Side-chain preferences of a nanobody against a bacterial DUF427 protein

The starting design is a 113-residue nanobody that sits against a bacterial DUF427 domain-containing protein, using its CDR3 loop and neighboring framework residues. Structures and outcomes here are computed, not measured, so every statement about binding is a prediction from a modeled interface.

Target sequence: MKINYDDHVLADSDRTVIVENNHYFPREDVDMEHLVKSDTQYTCPWKGAATYYSVKYGDKIMKDAAWSYEEPKEKAKHIAGHLAFDRKLI

Starting nanobody, numbered sequentially rather than by an antibody scheme: QVQLVESGGGLVQPGRSLRLSCAASGYTFRNSLNAWYRQAPGKQRELVASISIGGRTEYADSVKGRFTISRDNGKNTVYLQMNSLKPEDTAVYYCNVRSRDYWGQGTQVTVSS

Computed backbone of the complex, before any changes:
């Protein structure tokens, strides 16, 4: 599974976990240097608080196009720290 | 804070109609992929209907022809019109924004004699 933004590889992994039809990438397989933490606040009723990131390459920004559950609830502990992406990036 | 709130659920007799609404705060639906999911007791959550950014709709086979998803960007609201309701439609219905993993708390729909 590979995620691109223009001609940049943002993530590439063969170890993604699928939860609710989203691929969750191990953090080590993601270009975290081009993800900027967002002030967007959202809490999933069963996965817990989500951290949102904007994808930024130079002047190009895609706001809130990635998210992670850093301290998820019990049912989502297997994706703790993993990154998922807006389907527009696929 | 982003919140999605579903409303319009209730207890109805078979053959009746309900209209579910999903309102967002802290997020604008105008350019989003919206969906309704449902979960019956003891079953997995299933996709019921979706509406693309461009307005194309998809439906589960079990609801096709009876349910209609729509989005009113002026009211920042997504709807599910449910006609000809059957007992097997009994579930908690969840509003979802798939491109951001936003979910509401759900609204109960019960179809029973």
């Amino acid at each position: 599974m590979k995620i691109n933004y223009d001609d940049h590889v943002l993530a590439d992994s063969d170890r993604t976990v699928i939860v609710e039809n989203n691929h969750y990438f191990p953090r080590e397989d993601v270009d975290m240097e081009h993800l900027v933490k967002s002030d967007t606040q959202y809490t999933c009723p069963w996965k817990g608080a989500a951290t949102y990131y904007s994808v930024k390459y130079g002047d190009k920004i895609m706001k809130d196009a990635a998210w992670s559950y850093e301290e998820p609830k019990e049912k989502a502990k297997h994706i703790a720290g993993h990154l998922a992406f807006d389907r527009k990036l696929i | 804070q982003v919140q999605l709130v579903e409303s319009g659920g209730g207890l109805v007799q078979p053959g009746r109609s309900l209209r579910l609404s999903c309102a967002a705060s802290g997020y604008t639906f105008r350019n989003s992929l919206n969906a309704w999911y449902r979960q019956a007791p003891g079953k997995q959550r299933e996709l019921v209907a979706s509406i693309s950014i461009g307005g194309r709709t998809e439906y589960a086979d079990s609801v096709k022809g009876r349910f209609t998803i729509s989005r009113d960007n002026g009211k920042n609201t997504v709807y599910l019109q449910m006609n000809s309701l059957k007992p097997e439609d009994t579930a908690v219905y969840y509003c979802n924004v798939r491109s951001r993993d936003y979910w509401g708390q759900g609204t109960q729909v019960t179809v029973s004699s």

In CDR3, R100 forms a salt bridge with target D86, lies against target Y52 and D64, and hydrogen-bonds to the target backbone at K63 and D64. Its own backbone bonds to target Y52. Binder D101 pairs with target K47, hydrogen-bonds to target Y24 and Y69, and rests on target W67, close to the like charge of target E20. Binder Y102 lies against target Y42 and Y52, while binder R98 sits near another positive residue, target R87.

The framework extends this surface. Binder R45, Y94 and W103 gather around target W46, with R45 also forming a salt bridge to target E20. Binder W103 touches that glutamate and makes a backbone hydrogen bond to target Y42. Binder V2 meets target Y42 and the backbone of Q41, and binder Q105 rests on target P45. Each variant is compared with the working design, the best found so far, and all mutations are in the binder.

The first variant, D101N with Y102W, is strongly disfavored by the calculation. The nanobody can no longer be placed reliably, so there are no new contacts to inspect. Asparagine can hydrogen-bond but lacks the charge that pairs with target K47, and tryptophan needs more room beside target Y42 and Y52. Either change could be responsible.

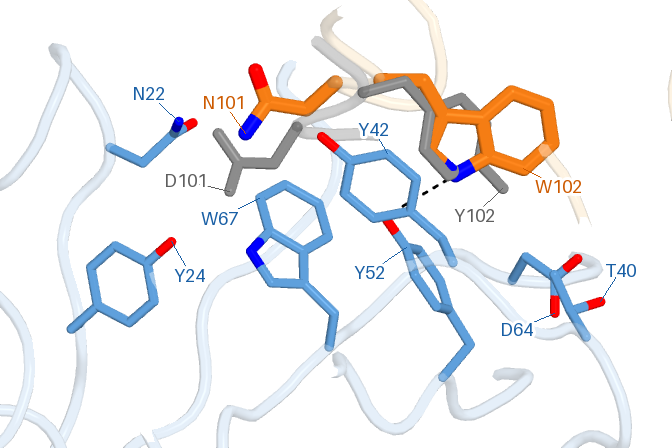
D101N and Y102W near target Y24, Y42, Y52 and W67, with old side chains in gray, new ones in orange and target residues in blue. Only one of the repeated predictions is pictured each time, with dashes for its possible hydrogen bonds; some don't hold up in repeat predictions, and the text doesn't count them.

R98Y with S99A is disfavored. Tyrosine replaces the like-charge approach to target R87 with direct packing, and alanine only grazes target W67 and D86, as serine does. These contacts look harmless or even helpful, and they do not explain the decline.

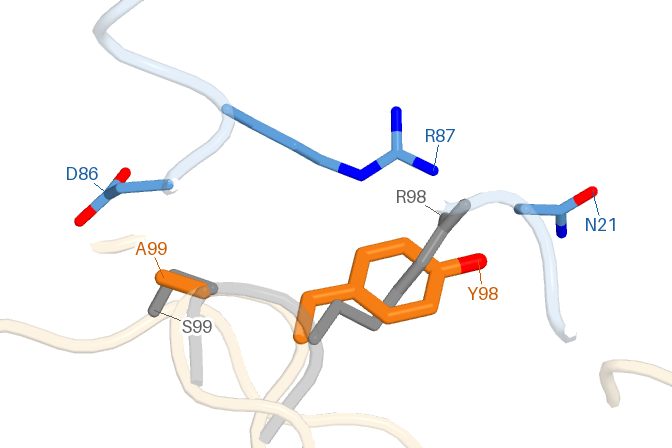
R98Y and S99A beside target N21, D86 and R87.

The calculation strongly disfavors R98F with Y102H, finding no dependable binding arrangement. Phenylalanine removes the positive charge near target R87, while histidine offers target Y42 and Y52 a smaller, more polar ring. Poorer packing against those tyrosines is plausible, although a bulky ring at binder position 98 may carry its own cost.

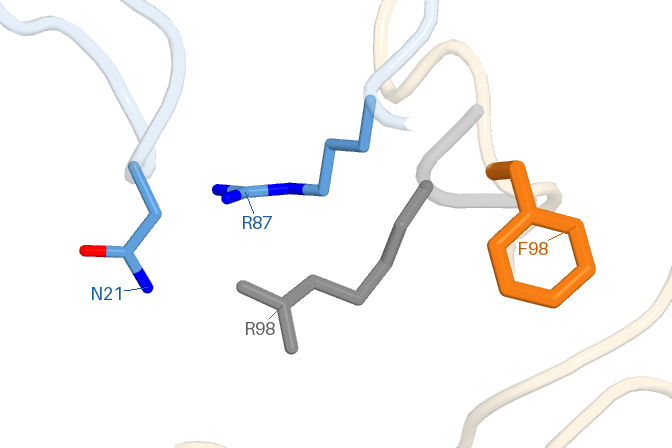
R98F laid onto the earlier design's pose, with target N21 and R87.

Combining R100W with D101N is also strongly disfavored, and the nanobody's position becomes uncertain. The mutations remove the charges that pair with target D86 and K47. Neither new side chain can form a salt bridge, which suggests that the loop depends on charge pairing at one or both sites.

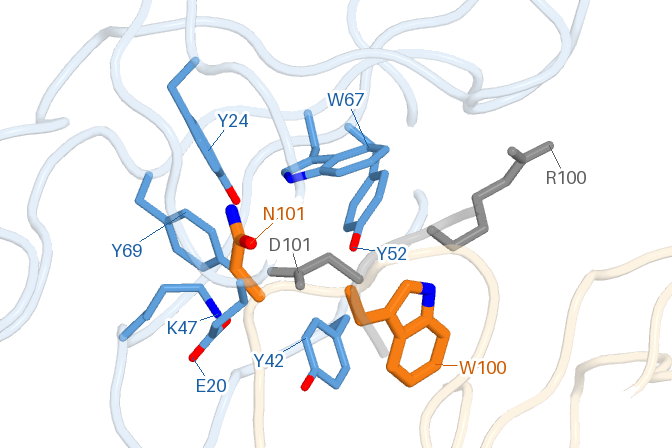
R100W and D101N on the earlier pose, among target Y24, K47, Y52, W67 and Y69.

The triple mutation R98S, S99L and R100K is favored by the calculation and becomes the working design. Serine removes the like charge beside target R87 and only brushes that residue and target N22. Leucine packs against target R87 and K88, whose long side chains offer hydrocarbon surface below their charged tips. Lysine gives up arginine's packing on target Y52 and D64 but keeps the hydrogen bonds and the salt bridge to target D86. Reduced repulsion and new packing may both contribute, but their effects cannot be separated.

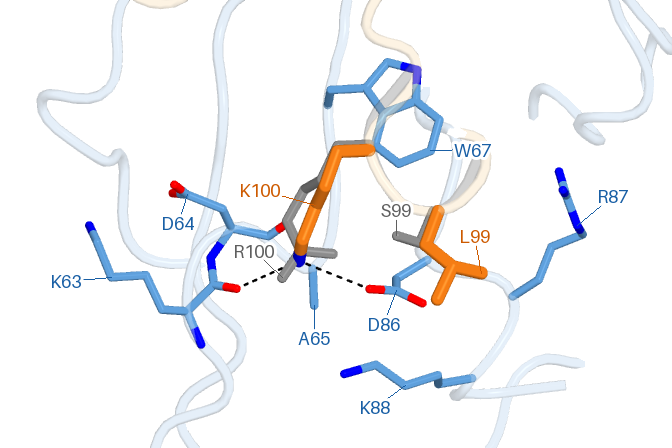
R100K and S99L with target K63, D64, D86, R87 and K88.

On this new background, D101F with Y102H is strongly disfavored. No trustworthy complex emerges. Phenylalanine can neither pair with target K47 nor take over the hydrogen bonds to target Y24 and Y69, so it probably suits this polar site poorly. The accompanying histidine may add to the loss.

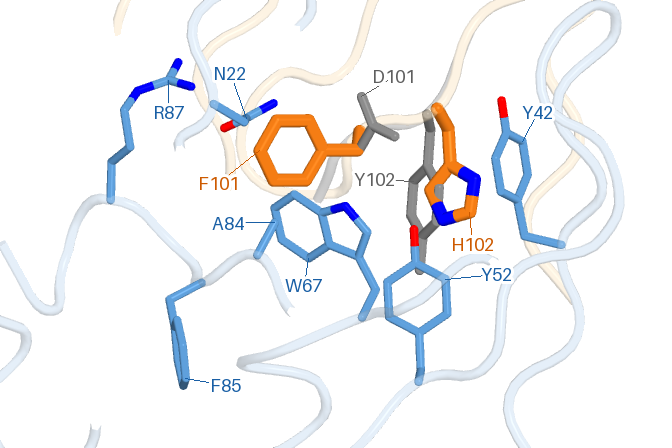
D101F and Y102H superimposed on the earlier pose, near target Y42, Y52 and W67.

D101Y with Y102L is likewise strongly disfavored, leaving the binding mode unresolved. Tyrosine offers a hydroxyl group, but it is neutral and reaches much farther than aspartate's carboxylate. Leucine keeps binder position 102 hydrophobic while giving up the flat ring that meets target Y42 and Y52.

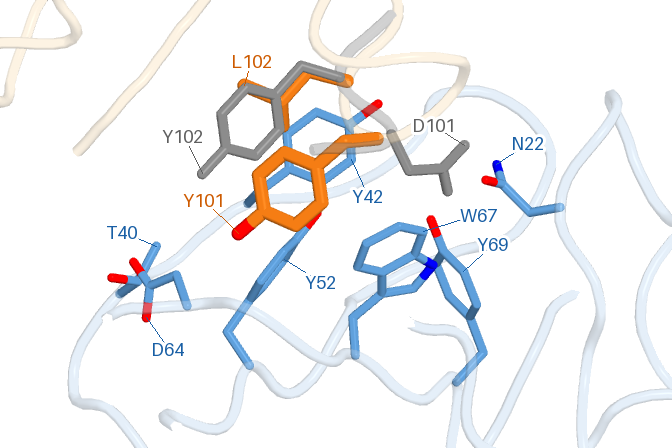
D101Y and Y102L on the earlier pose, with target Y42, Y52, W67 and Y69.

Pairing L99R with D101M gives a strongly disfavored variant that cannot be positioned with confidence. Arginine would bring a positive charge to where leucine meets target R87 and K88, and methionine removes the negative partner of target K47. Both changes plausibly worsen the charge match.

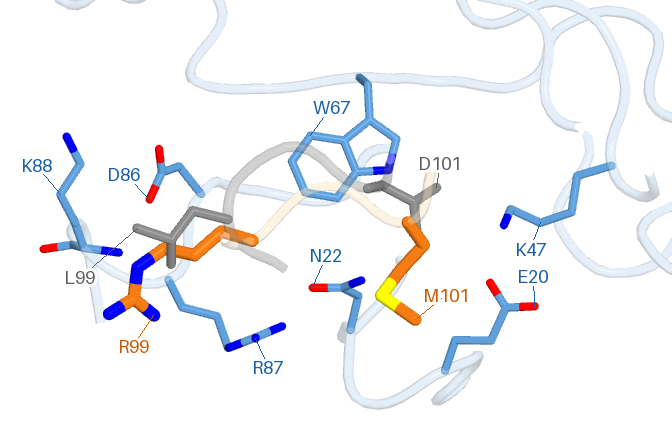
L99R and D101M laid onto the earlier pose, near target K47, W67, R87 and K88.

The calculation favors F29L with Y102F, and both mutations are carried forward. Binder position 29, in CDR1, has no persistent target contact before or after. Phenylalanine at 102 retains the packing against target Y42 and Y52, so the tyrosine hydroxyl appears dispensable, and binder K100 gains packing on target D64. The benefit could come from the less polar ring or from an indirect effect of L29 on loop shape.

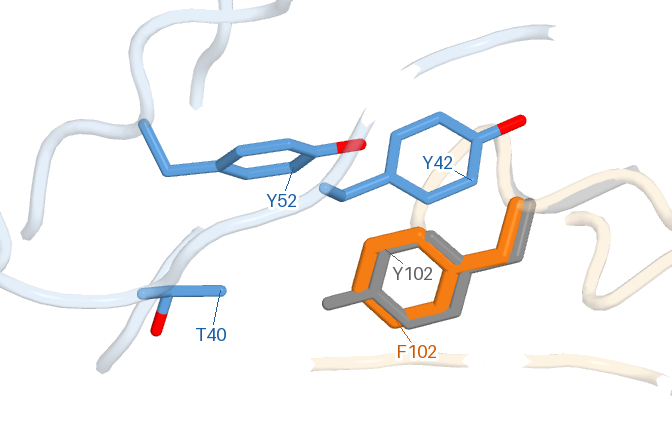
Y102F beside target T40, Y42 and Y52.

S52G, D101N and F102Y together are strongly disfavored, with no reliable placement on the target. Binder S52, in CDR2, has no lasting contact to lose, and tyrosine at 102 is compatible with the earlier complexes. Suspicion therefore falls on the loss of the charge facing target K47, though glycine could also loosen CDR2.

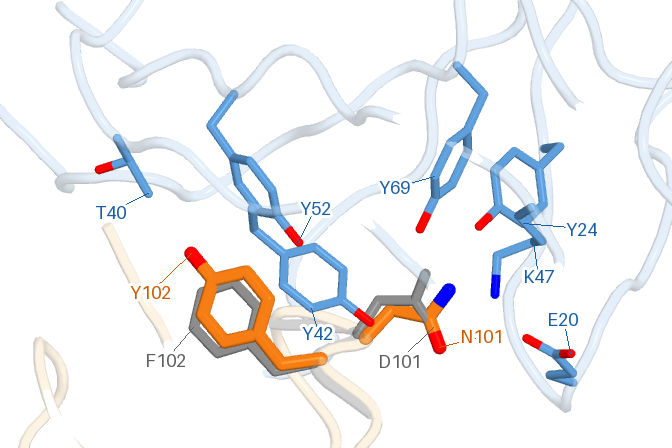
D101N and F102Y on the earlier pose, with target Y24, Y42, K47, Y52 and Y69.

N31E with S52A is favored, and the pair joins the working design. Glutamate in CDR1 makes a glancing contact with target K88, whereas asparagine has no steady partner. Alanine, like the serine it replaces, stays out of regular contact, and binder K100 loses its packing on target D64. Attraction between glutamate and the target's basic patch is a reasonable guess, but such sparse contacts do not establish the cause.

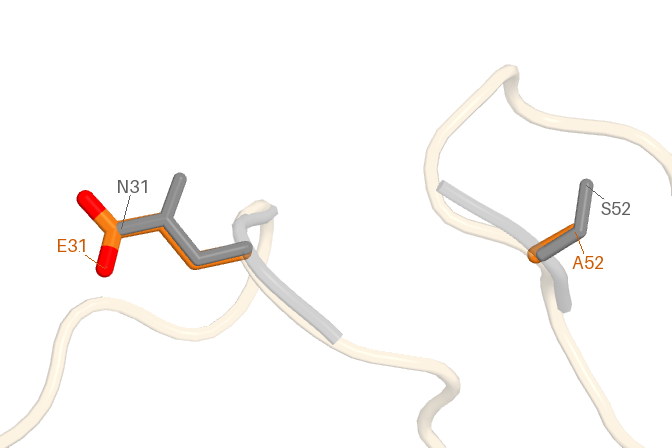
N31E and S52A, with no target residue close enough to be drawn.

S98F with F102H is strongly disfavored by the calculation. Here the complex remains interpretable. Phenylalanine at 98 packs against target R87, while histidine keeps the contact with target Y42 and trades packing on target Y52 for a hydrogen bond. Binder L99 and K100 also gain packing on target D86 and D64, respectively. Added contacts evidently need not improve a design, and these may fail to compensate for losing a nonpolar ring against both target tyrosines.

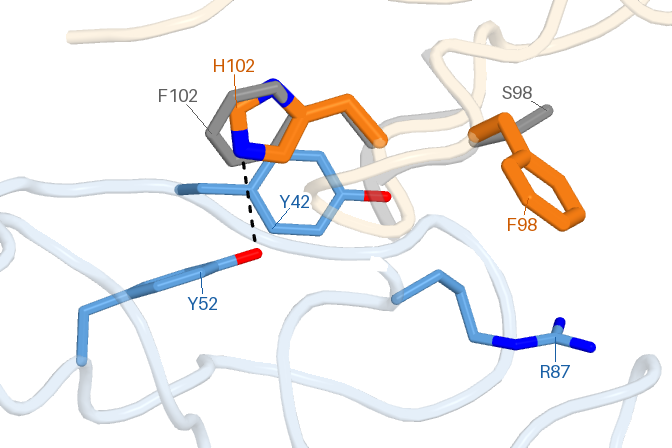
F102H and S98F with target Y42, Y52 and R87.

The combination of S98K, K100S and D101K is strongly disfavored and yields no settled complex. It restores a positive charge near target R87, removes the partner of target D86, and reverses the charge facing target K47. Each change runs against the target's local charge, so none can be singled out.

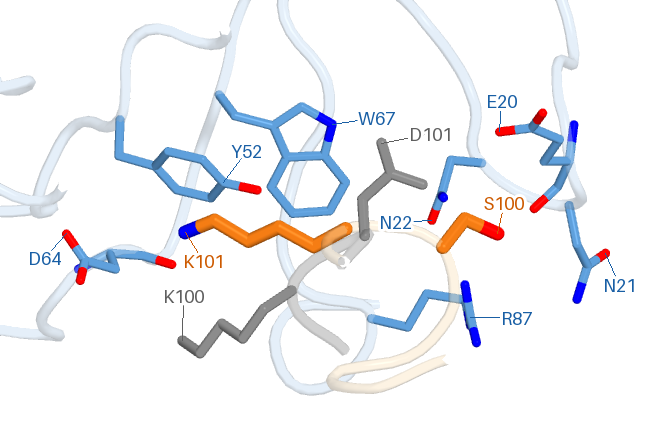
K100S and D101K superimposed on the earlier pose, near target E20, Y52, D64 and W67.

The calculation also strongly disfavors S98G with D101L, for which the orientation is uncertain. Glycine gives up only a light touch on target R87, although it may make CDR3 more flexible. Leucine branches much as aspartate does but lacks its charge and hydrogen-bond acceptors, suggesting that shape alone does not satisfy target K47, Y24 and Y69.

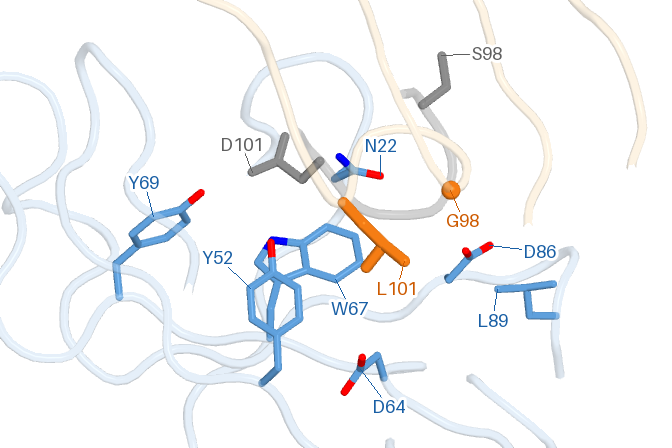
D101L and S98G with target N22, W67, Y69 and D86.

I53Y with F102L is strongly disfavored. Binder position 53 loses its faint contact with target K88. Leucine at 102 still meets target Y42 but no longer packs on target Y52, and a hydrogen bond that the working design makes between binder W103 and target E20 disappears. Removing the ring may thus disturb the neighboring framework as well, although a cost from I53Y cannot be excluded.

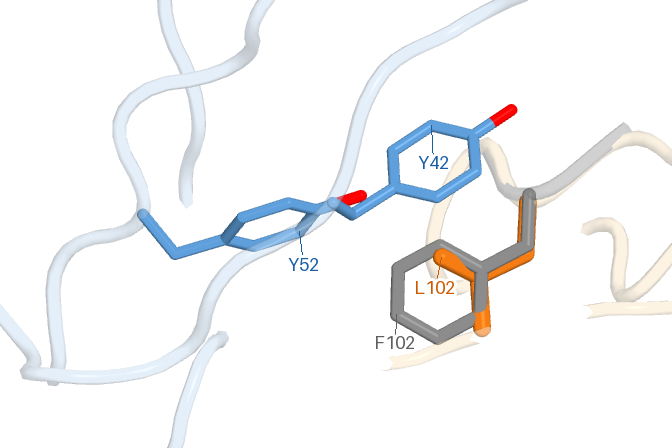
F102L beside target Y42 and Y52.

S98K with F102I is strongly disfavored as well. Lysine places a like charge near target R87. Isoleucine behaves as leucine does, keeping target Y42 and losing target Y52, and the bond from binder W103 to target E20 again disappears. Binder K100 regains packing on target D64 without rescuing the variant. The same losses alongside different partner mutations support the inference that position 102 needs a ring.

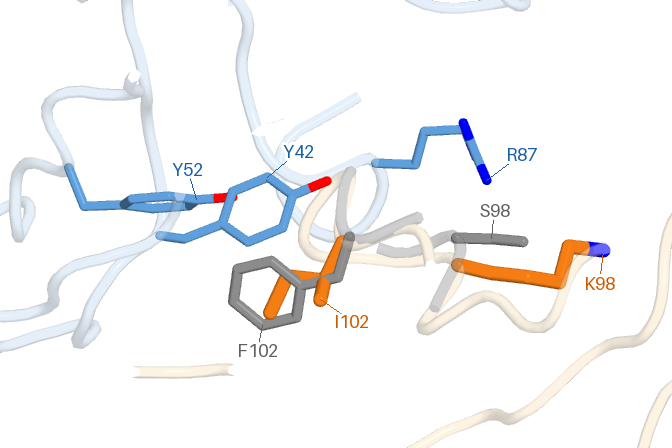
F102I and S98K with target Y42, Y52 and R87.

The best design overall carries F29L, N31E, S52A, R98S, S99L, R100K and Y102F. It is strongly favored over the starting nanobody, and its interface is predicted with confidence.

Final sequence: QVQLVESGGGLVQPGRSLRLSCAASGYTLRESLNAWYRQAPGKQRELVASIAIGGRTEYADSVKGRFTISRDNGKNTVYLQMNSLKPEDTAVYYCNVSLKDFWGQGTQVTVSS

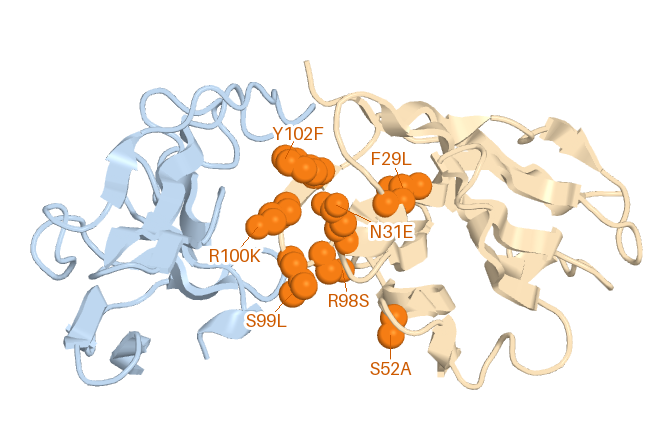
The final complex, with the target in pale blue, the binder in pale orange and side chains that differ from the start as orange spheres.

Against this target, the predictions favor an interface centered on binder positions 100 to 102. Position 100 suits a long, positive side chain, lysine or arginine, that reaches target D86 and the backbone of target K63 and D64. Position 101 is best left as aspartate, facing target K47, Y24 and Y69: every variant that replaces it loses a reliable placement, though each also carries another mutation. Position 102 suits phenylalanine or tyrosine spanning target Y42 and Y52, whereas variants with histidine, tryptophan, leucine or isoleucine there all fare much worse.

Near target R87 and K88, the favored binder combines a small, neutral serine at 98, a hydrophobic leucine at 99 and, more tentatively, a glutamate at 31. The framework contacts of binder V2, R45, Y94, W103 and Q105 persist in the final design, although no variant tests them. The predictions argue against aromatic or positive side chains at binder position 98, against breaking the CDR3 salt bridges, and against exchanging the ring at 102 for an aliphatic side chain.